User: The FeoA-like domain protein from Cellulomonas offers a site where charged and greasy side chains sit side by side, across helices and a strand. How can an antibody Fv satisfy both kinds of chemistry?

Target: MPHSYVRLVDLTECAVGAQATVVGVDVPDHAGLRLRELGLRPGAVVAVTHDVGLQGRVVGVGAERFALDVRTCARIHVEPRA

Starting Fv: VH: QVQLQESGPGLVKPSETLSLTCTVSGFSISDSEWHWVRQAPGKGLEWLGVIFVGVLTRYNTPFTSRLTISVDTSKNQFSLKLSSVTAADTAVYYCARFYDGFADHWGQGTLVTVSS VL: EIVLTQSPDFQSVTPKEKVTITCRASQSVGNILHWYQQKPDQSPKLLIKHASTLLSGIPSRFSGSGSGTDFTLTINSLEAEDAATYYCQQDRLMITTFGQGTKLEIK

Co-folded model of the target and the binder:
């Protein structure tokens, strides 16, 4: 089936252990720039590796792992991979 | 004028948790990178980690299992917890504000001794 | 991890001499390399940012140069108050590392 039926979600909605493709990063200014420097940009494949409660989620981008605040996760829009 | 001040117990027993707070005045904590750096007696500077408030945290690799950095925006403070300490964790602990990748403000440092 | 290696580890120097301290990075950091001075029992103090930009209030006898992997801090005419330990620092990928430090003492 065409992937056009796949619903876009944010990183808070991805299951732990899942991968997703970044569609957009709606984080402005300096924080947005730093996230792009870490590899969080459209087309990147991200993996959600852990939930860290109120602090957010640990994500992997390439060889790098870092803990994103839950509010930042909510601003990173992704297409889940099956 | 931005000022940073570390506070917390100066003596911690082995296997317990080292807990420090950095109080920030003259600037809002919400929009900056806040770091912890330590220095063992007679040794060099060792970076522990960063909290970019509302964005992310990163920890130096040796500390990822033991270190937590957190923030309390209502008190304009950020904190360090280092669990399961040993004598190797004895050091002066500094909090610092980083801007554009360098530390432009440092706290005065507080010595934490890990001893029975 | 990017390792910063300073040279020398220690140097005993005479006032008014020129002092050169080097910092070598294990991978390129562009010009994102900063220098700090730390006197005994004090917090580090930023001297130079971005390899060569001197901070306001730092004496003009201090200068920095280099890019990529090889960087130099120079004190053109050492003064007694410059006795301290000097550190280089980088933060690529939001992972900060410091050089091991260079201690300068007065002869």
């Amino acid at each position: 089936m065409p992937h056009s039926y796949v619903r876009l979600v944010d990183l808070t909605e991805c299951a732990v252990g899942a991968q997703a493709t970044v569609v957009g990063v709606d984080v402005p200014d300096h924080a947005g720039l730093r996230l792009r420097e870490l590899g969080l940009r459209p087309g990147a494949v991200v993996a959600v590796t852990h939930d860290v409660g109120l602090q957010g989620r640990v994500v992997g981008v390439g060889a790098e792992r870092f803990a994103l605040d839950v509010r930042t996760c909510a601003r990173i829009h992704v297409e889940p991979r099956a | 004028q931005v000022q940073l001040q570390e506070s917390g117990p100066g003596l911690v027993k082995p296997s317990e948790t080292l807990s420090l707070t950095c109080t920030v005045s003259g600037f809002s904590i919400s929009d900056s990178e806040w770091h912890w750096v330590r220095q063992a007696p007679g040794k060099g500077l060792e970076w522990l980690g960063v909290i970019f408030v509302g964005v992310l945290t990163r920890y130096n690799t040796p500390f990822t299992s033991r270190l937590t950095i957190s923030v309390d925006t209502s008190k304009n403070q950020f904190s360090l917890k280092l669990s399961s300490v040993t004598a190797a964790d004895t050091a002066v602990y500094y909090c610092a504000r980083f801007y554009d990748g360098f530390a432009d403000h440092w706290g005065q440092g507080t010595l934490v001794t890990v001893s029975s | 991890e990017i390792v910063l290696t300073q040279s020398p580890d220690f140097q005993s120097v005479t006032p008014k001499e020129k002092v050169t301290i080097t910092c070598r990075a294990s991978q390129s950091v562009g010009n994102i390399l900063h220098w700090y001075q730390q006197k005994p029992d004090q917090s580090p103090k930023l001297l130079i940012k971005h390899a060569s930009t001197l901070l306001s209030g730092i004496p003009s006898r201090f200068s920095g140069s280099g890019s990529g992997t090889d960087f130099t801090l120079t004190i053109n005419s050492l003064e007694a108050e410059d006795a301290a330990t000097y550190y280089c620092q980088q933060d690529r990928l939001m992972i900060t590392t410091f050089g091991q430090g260079t201690k300068l003492e007065i002869k």

Advisor: Every structure and binding outcome here is predicted rather than measured. H: and L: mark heavy- and light-chain residues, numbered sequentially along each chain; target residues have no prefix.

Initially, H:E33 in CDR-H1 and L:D91 in CDR-L3 form salt bridges with R34 on a target helix, while CDR-H2 runs along the strand from E64 to D69.

User: The first round makes H:G101H in CDR-H3 and L:L93P in CDR-L3. What happens?

Advisor: The glycine has no lasting target contact, and the leucine rests against L38. The variant is predicted to bind far better. H:H101 lies against R34 and hydrogen-bonds to it and E37, L:P93 meets E37 and L38, and H:Y99 settles onto H30. The added hydrogen bonds plausibly help, though neither change is tested alone. Both enter the parent sequence.

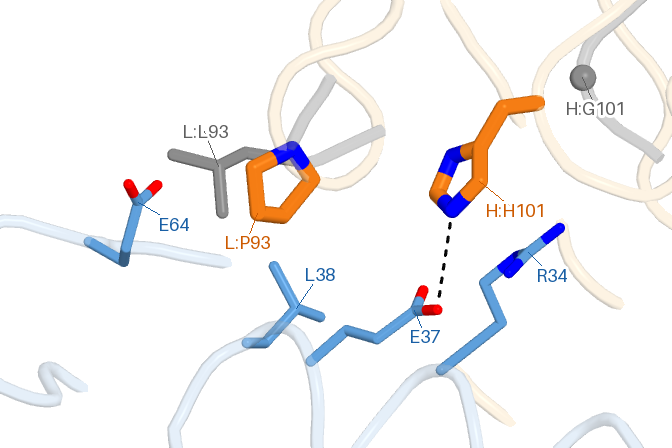
H:G101H and L:L93P near R34, E37, L38 and E64, with old side chains gray, new ones orange and target residues blue. The close-ups each come from a single predicted structure, whose polar contacts are dashed; a bond that most other predictions lack is treated as absent in the text.

User: What about H:E33D with L:R92S?

Advisor: H:E33 pairs with R34 and hydrogen-bonds to H30, while L:R92 grazes E64. The calculation strongly disfavors this pair and gives no reliable pose. Aspartate keeps the charge but may be too short to reach both partners.

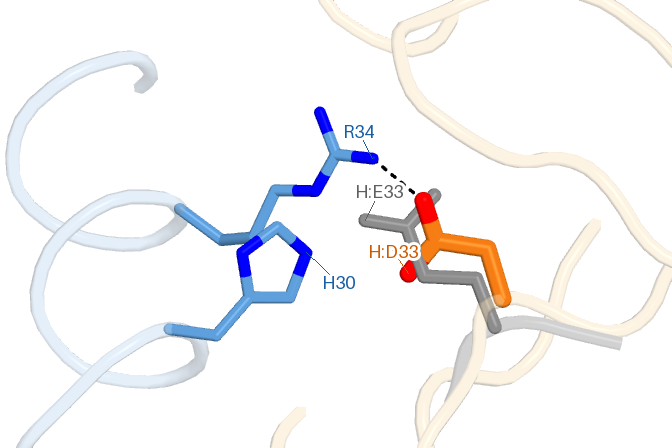
H:E33D beside H30 and R34.

User: And H:E33N with H:D100E?

Advisor: H:E33 holds H30 and R34, whereas H:D100 only brushes H30. These changes are computed to be highly unfavorable, leaving the complex unresolved. Neutral asparagine cannot form the salt bridge, which is one likely cost.

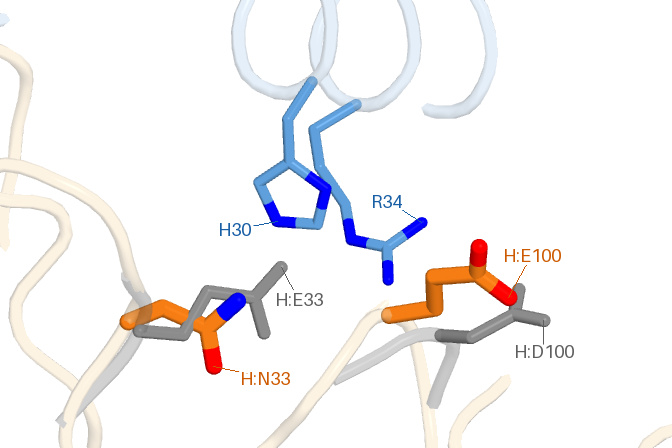
H:E33N and H:D100E overlaid on the parent pose, near H30 and R34.

User: How do H:V55N and H:T57M fare in CDR-H2?

Advisor: H:V55 nestles against A31 and L35, and the two positions make backbone hydrogen bonds to D69 and A67, respectively. By the model, this variant is much less likely to bind, and its placement is uncertain. Polar asparagine may suit the greasy patch poorly, and methionine lacks threonine's strand-favoring branch.

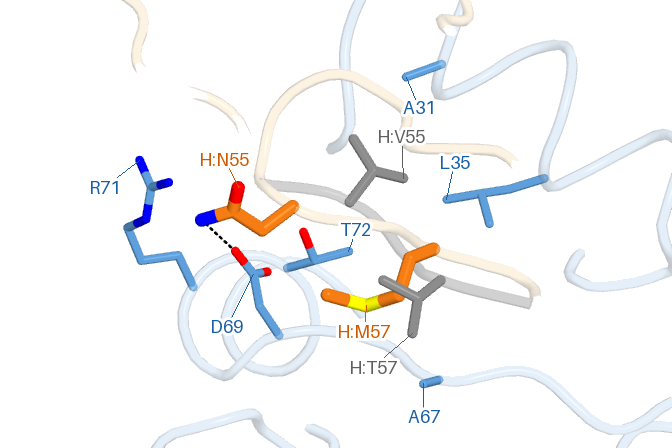
H:V55N and H:T57M with A31, L35, A67 and D69.

User: What follows from H:F52Q plus H:G54N?

Advisor: The H:F52 ring covers H30, A31 and R34, and the H:G54 backbone hydrogen-bonds to T72. Replacing both is predicted to be severely deleterious. No dependable pose emerges, perhaps because aromatic packing and glycine's flexibility go together.

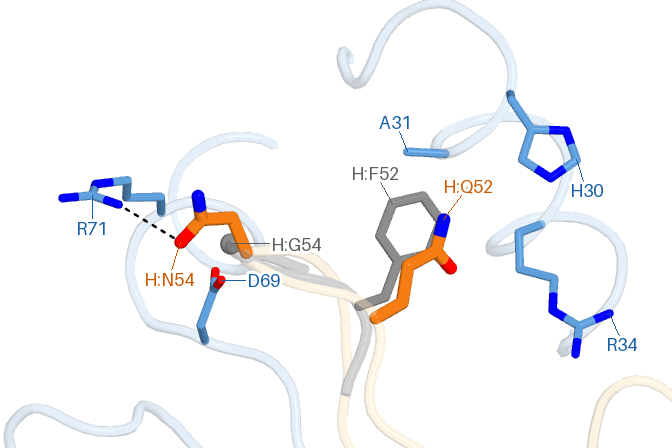
H:F52Q and H:G54N near H30, A31, R34 and D69.

User: Suppose the changes are H:L56G and H:R58K?

Advisor: H:L56 touches L68. H:R58 forms a salt bridge with E64, hydrogen-bonds to the R65 backbone and leans on F66. Predicted binding is far worse, with no clear docking. Glycine removes a hydrophobic side chain, and lysine probably cannot reproduce arginine's spread of hydrogen bonds.

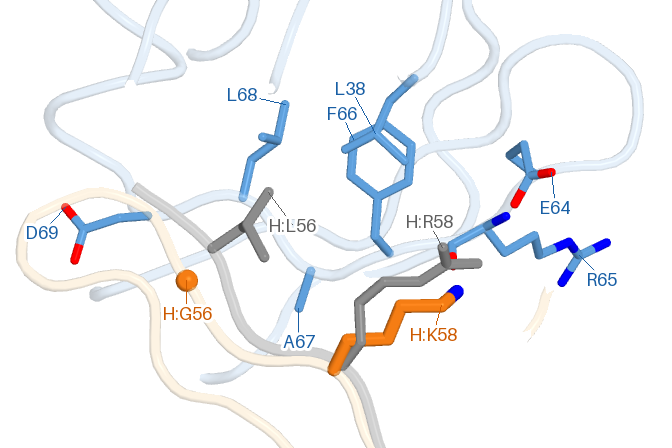
H:L56G and H:R58K overlaid on the parent pose, along E64, R65, F66 and L68.

User: How about H:G54I and L:R92Y?

Advisor: The glycine bonds to T72, and the arginine skims E64. This combination is heavily disfavored by the calculation, which cannot place it confidently. A branched side chain may strain the loop at H:54, though the tyrosine could also contribute.

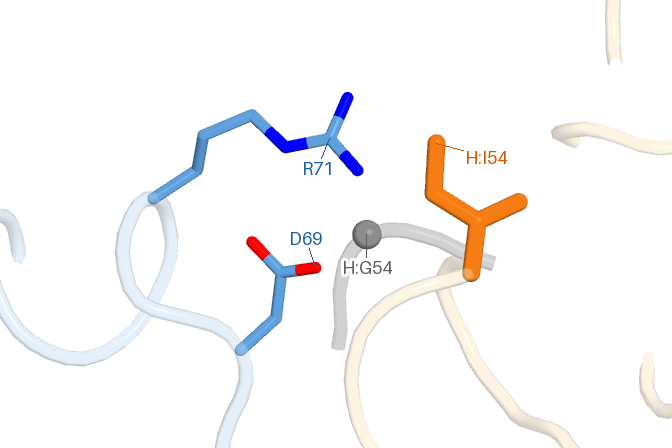
H:G54I overlaid on the parent pose, beside D69 and R71.

User: And H:G54P with H:D100N?

Advisor: These positions supply the T72 bond and a faint touch on H30. The pair is computed to be very unfavorable, and no trustworthy structure results. Proline restricts the backbone, so it may forbid a shape that glycine allows.

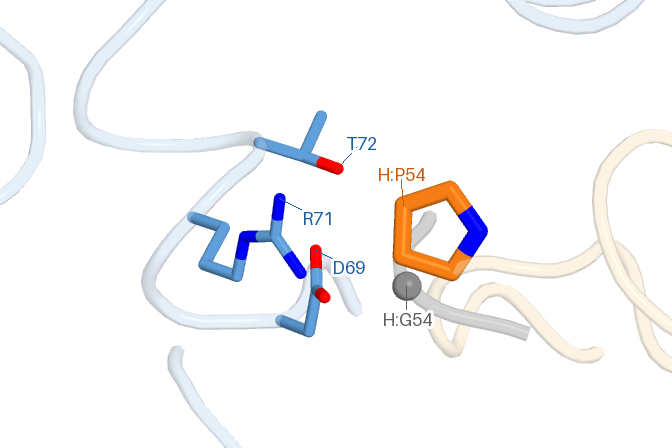
H:G54P near D69, R71 and T72.

User: What do H:V55P and L:P93L do?

Advisor: H:V55 contacts A31, L35 and the D69 backbone; L:P93 sits against E37 and L38. The model makes binding far less likely and settles on no pose. The starting design docks with leucine at L:93, so suspicion falls on the new proline, which lacks a backbone NH and may disrupt strand pairing.

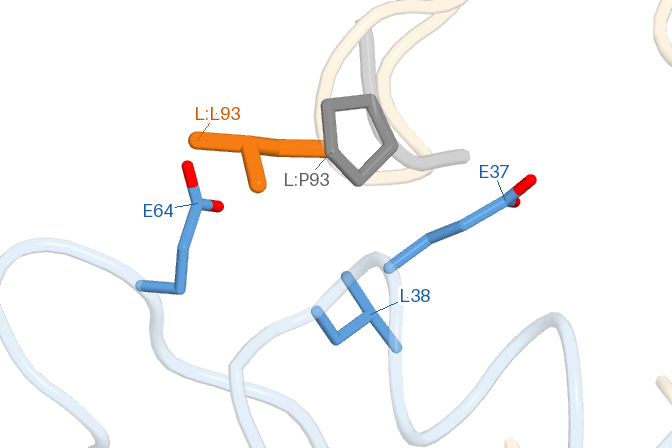
L:P93L overlaid on the parent pose, near E37, L38 and E64.

User: What of H:F52N with L:R92K?

Advisor: The phenylalanine lies over H30, A31 and R34, while the arginine hardly reaches E64. The variant is predicted to bind much worse, without a credible arrangement. Losing the ring seems a likelier cause than the conservative lysine change.

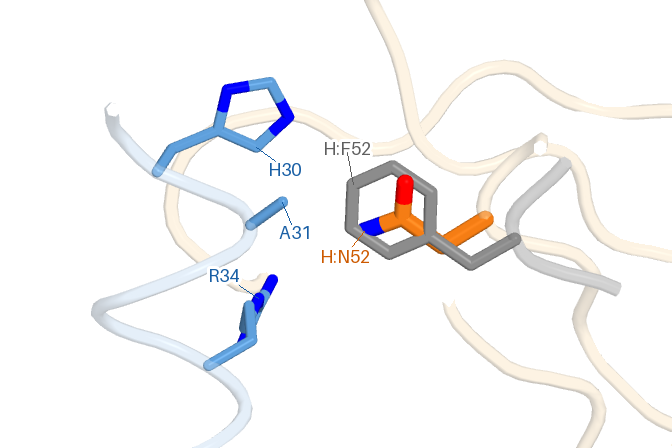
H:F52N beside H30, A31 and R34.

User: How does H:L56G go with H:D100P?

Advisor: The leucine rests on L68, and the aspartate just meets H30. Together the changes are predicted to be strongly deleterious, and the new contacts cannot be read reliably. Lost packing, a distorted CDR-H3 or both could be responsible.

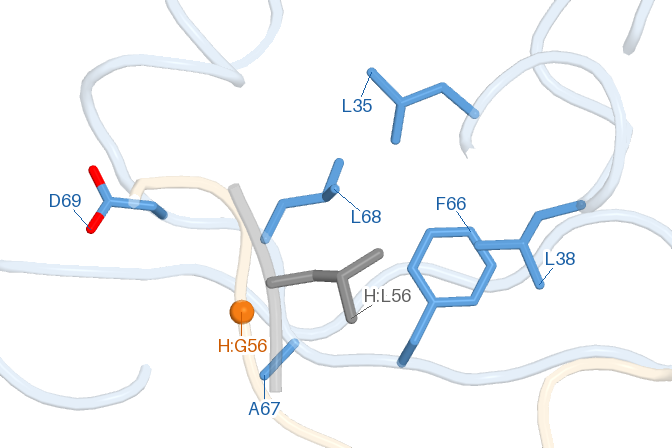
H:L56G overlaid on the parent pose, near L35, L38, F66 and L68.

User: What about H:Y99N and L:T96I?

Advisor: H:Y99 lies against H30, and L:T96 in CDR-L3 has no persistent target contact. This pair is favored by the calculation. H:N99 only grazes H30, and L:I96 still makes no steady contact, so the contacts do not explain the gain. Both changes join the parent sequence.

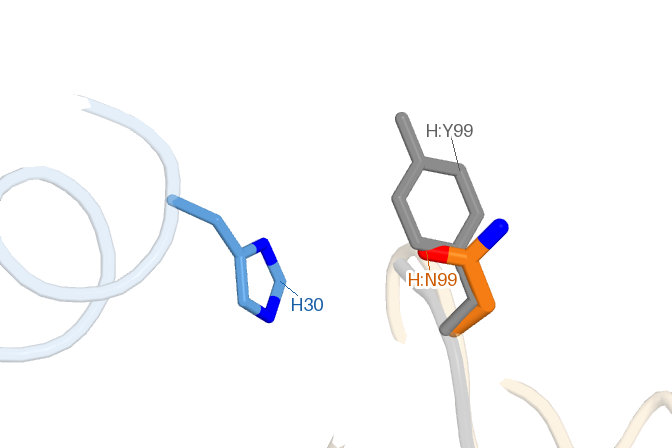
H:Y99N beside H30.

User: From that parent sequence, what do H:E33I and L:D91A give?

Advisor: Both acids form salt bridges with R34, and H:E33 also bonds to H30. Binding becomes much less likely, by the model, with no convincing pose. Nonpolar replacements presumably leave the charge of R34 uncompensated.

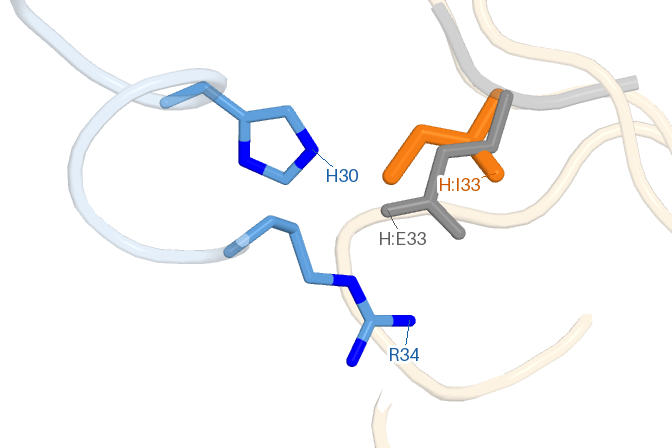
H:E33I overlaid on the parent pose, near H30 and R34.

User: And H:T57L with H:R58Y?

Advisor: H:T57 pairs with the A67 backbone, while H:R58 engages E64, R65 and F66. The round is computed to be sharply unfavorable, and the docking is undetermined. Tyrosine cannot replace the salt bridge, and leucine may support the strand less well.

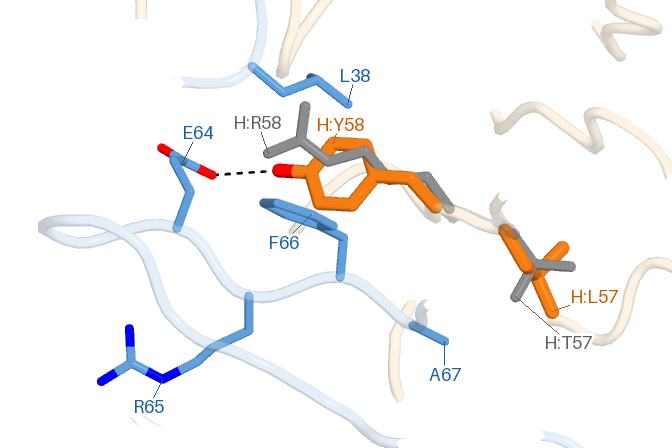
H:T57L and H:R58Y along E64, R65, F66 and A67.

User: What happens with H:H101P and L:D91A?

Advisor: The histidine hydrogen-bonds to R34 and E37, and the aspartate pairs with R34. This variant is predicted to bind far worse. H:P101 merely brushes R34, L:A91 has no stable contact, and H:R58 loses its bond to the R65 backbone. Thinning the polar network around R34 appears to loosen the strand contact too.

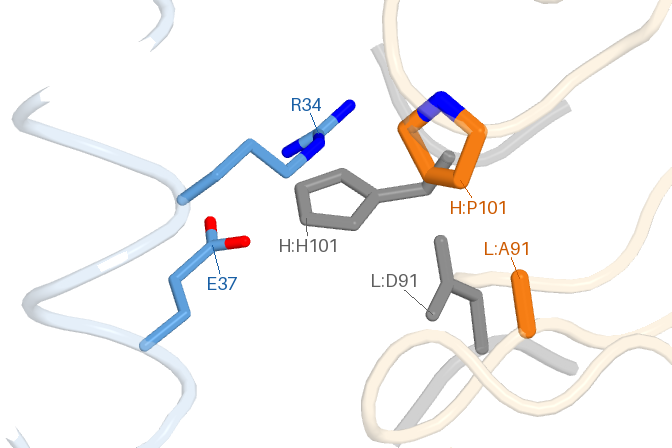
H:H101P and L:D91A near R34 and E37.

User: How about H:E33D alongside H:T57K?

Advisor: The glutamate bridges H30 and R34, and the threonine bonds to A67. The calculation disfavors the pair by a wide margin and yields no firm pose. Both variants carrying H:E33D fare badly, which suggests that reach matters, although each has a second change.

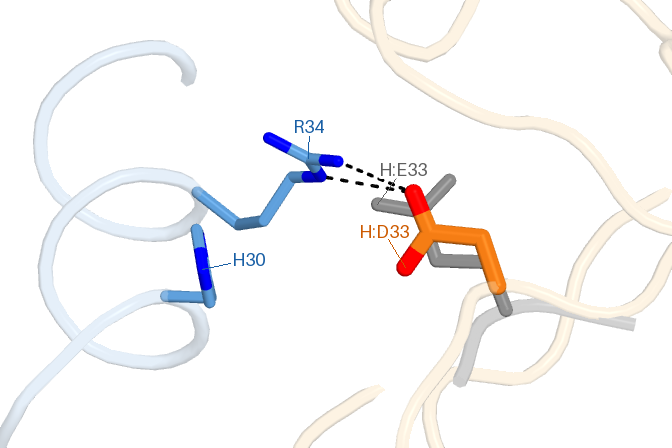
H:E33D with H30 and R34.

User: What do H:V55H and L:P93D bring?

Advisor: H:V55 still meets A31, L35 and D69, but in this parent sequence L:P93 only skims E64. The changes are predicted to be highly deleterious, with the binding geometry unclear. Histidine may crowd the valine's niche, and aspartate could repel the target's nearby glutamates.

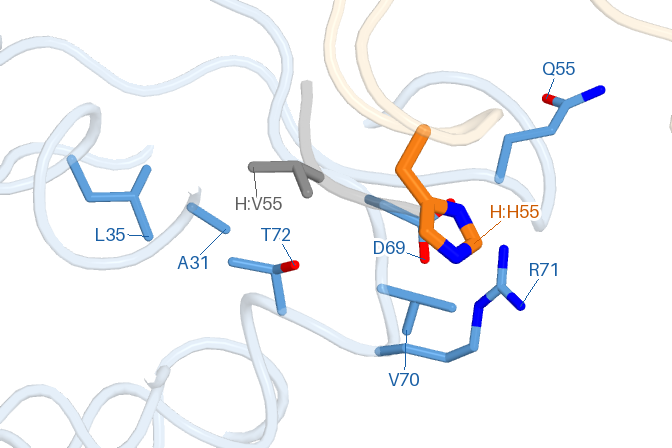
H:V55H overlaid on the parent pose, near A31, L35 and D69.

User: And H:T57K with H:R58T?

Advisor: The original residues follow the strand from E64 to A67. By the model, the variant is far less likely to bind, and no pose is secure. H:T58 cannot form the E64 salt bridge, and a positive charge next door apparently does not compensate.

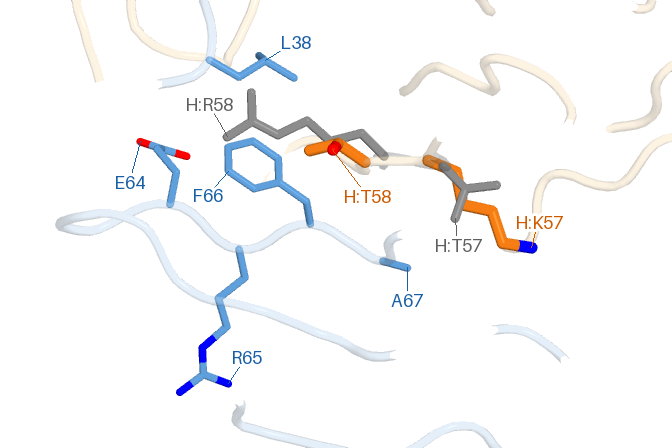
H:T57K and H:R58T along E64, R65, F66 and A67.

User: Which design comes out best overall?

Advisor: It is the one carrying H:Y99N, H:G101H, L:L93P and L:T96I. It is predicted to bind far better than the starting Fv, with moderate confidence in the modelled interface.

Final Fv: VH: QVQLQESGPGLVKPSETLSLTCTVSGFSISDSEWHWVRQAPGKGLEWLGVIFVGVLTRYNTPFTSRLTISVDTSKNQFSLKLSSVTAADTAVYYCARFNDHFADHWGQGTLVTVSS VL: EIVLTQSPDFQSVTPKEKVTITCRASQSVGNILHWYQQKPDQSPKLLIKHASTLLSGIPSRFSGSGSGTDFTLTINSLEAEDAATYYCQQDRPMIITFGQGTKLEIK

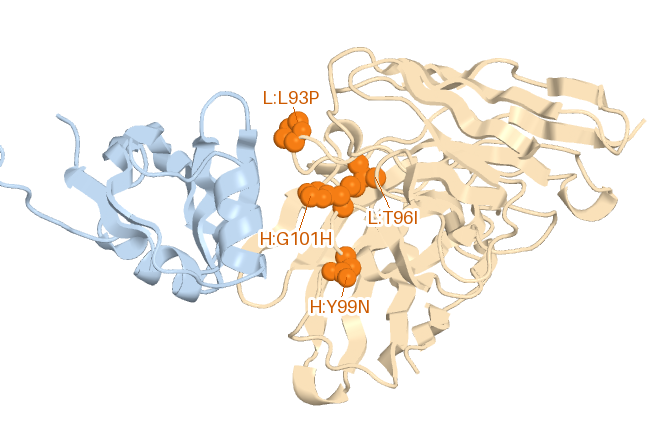
The final complex, with the target pale blue, the binder pale orange and side chains that differ from the start as orange spheres.

User: So what does this target want from a binder?

Advisor: The predictions favor a polar network around R34: a long acid at H:33, another acid at L:91, and a histidine at H:101 that also reaches E37. Beside it, aromatic H:F52 covers H30 and A31, and L:M94 lies against R34.

Along the strand, they favor glycine at H:54, compact hydrophobic valine at H:55, leucine at H:56 against L68, threonine at H:57 for backbone pairing, and arginine at H:58 facing E64.

Because the changes come in pairs, these individual preferences are inferences. The predictions argue against shortening H:E33, neutralizing the acids around R34, removing the H:F52 ring or the H:R58 guanidinium, and putting proline, bulky or polar side chains at H:54 and H:55.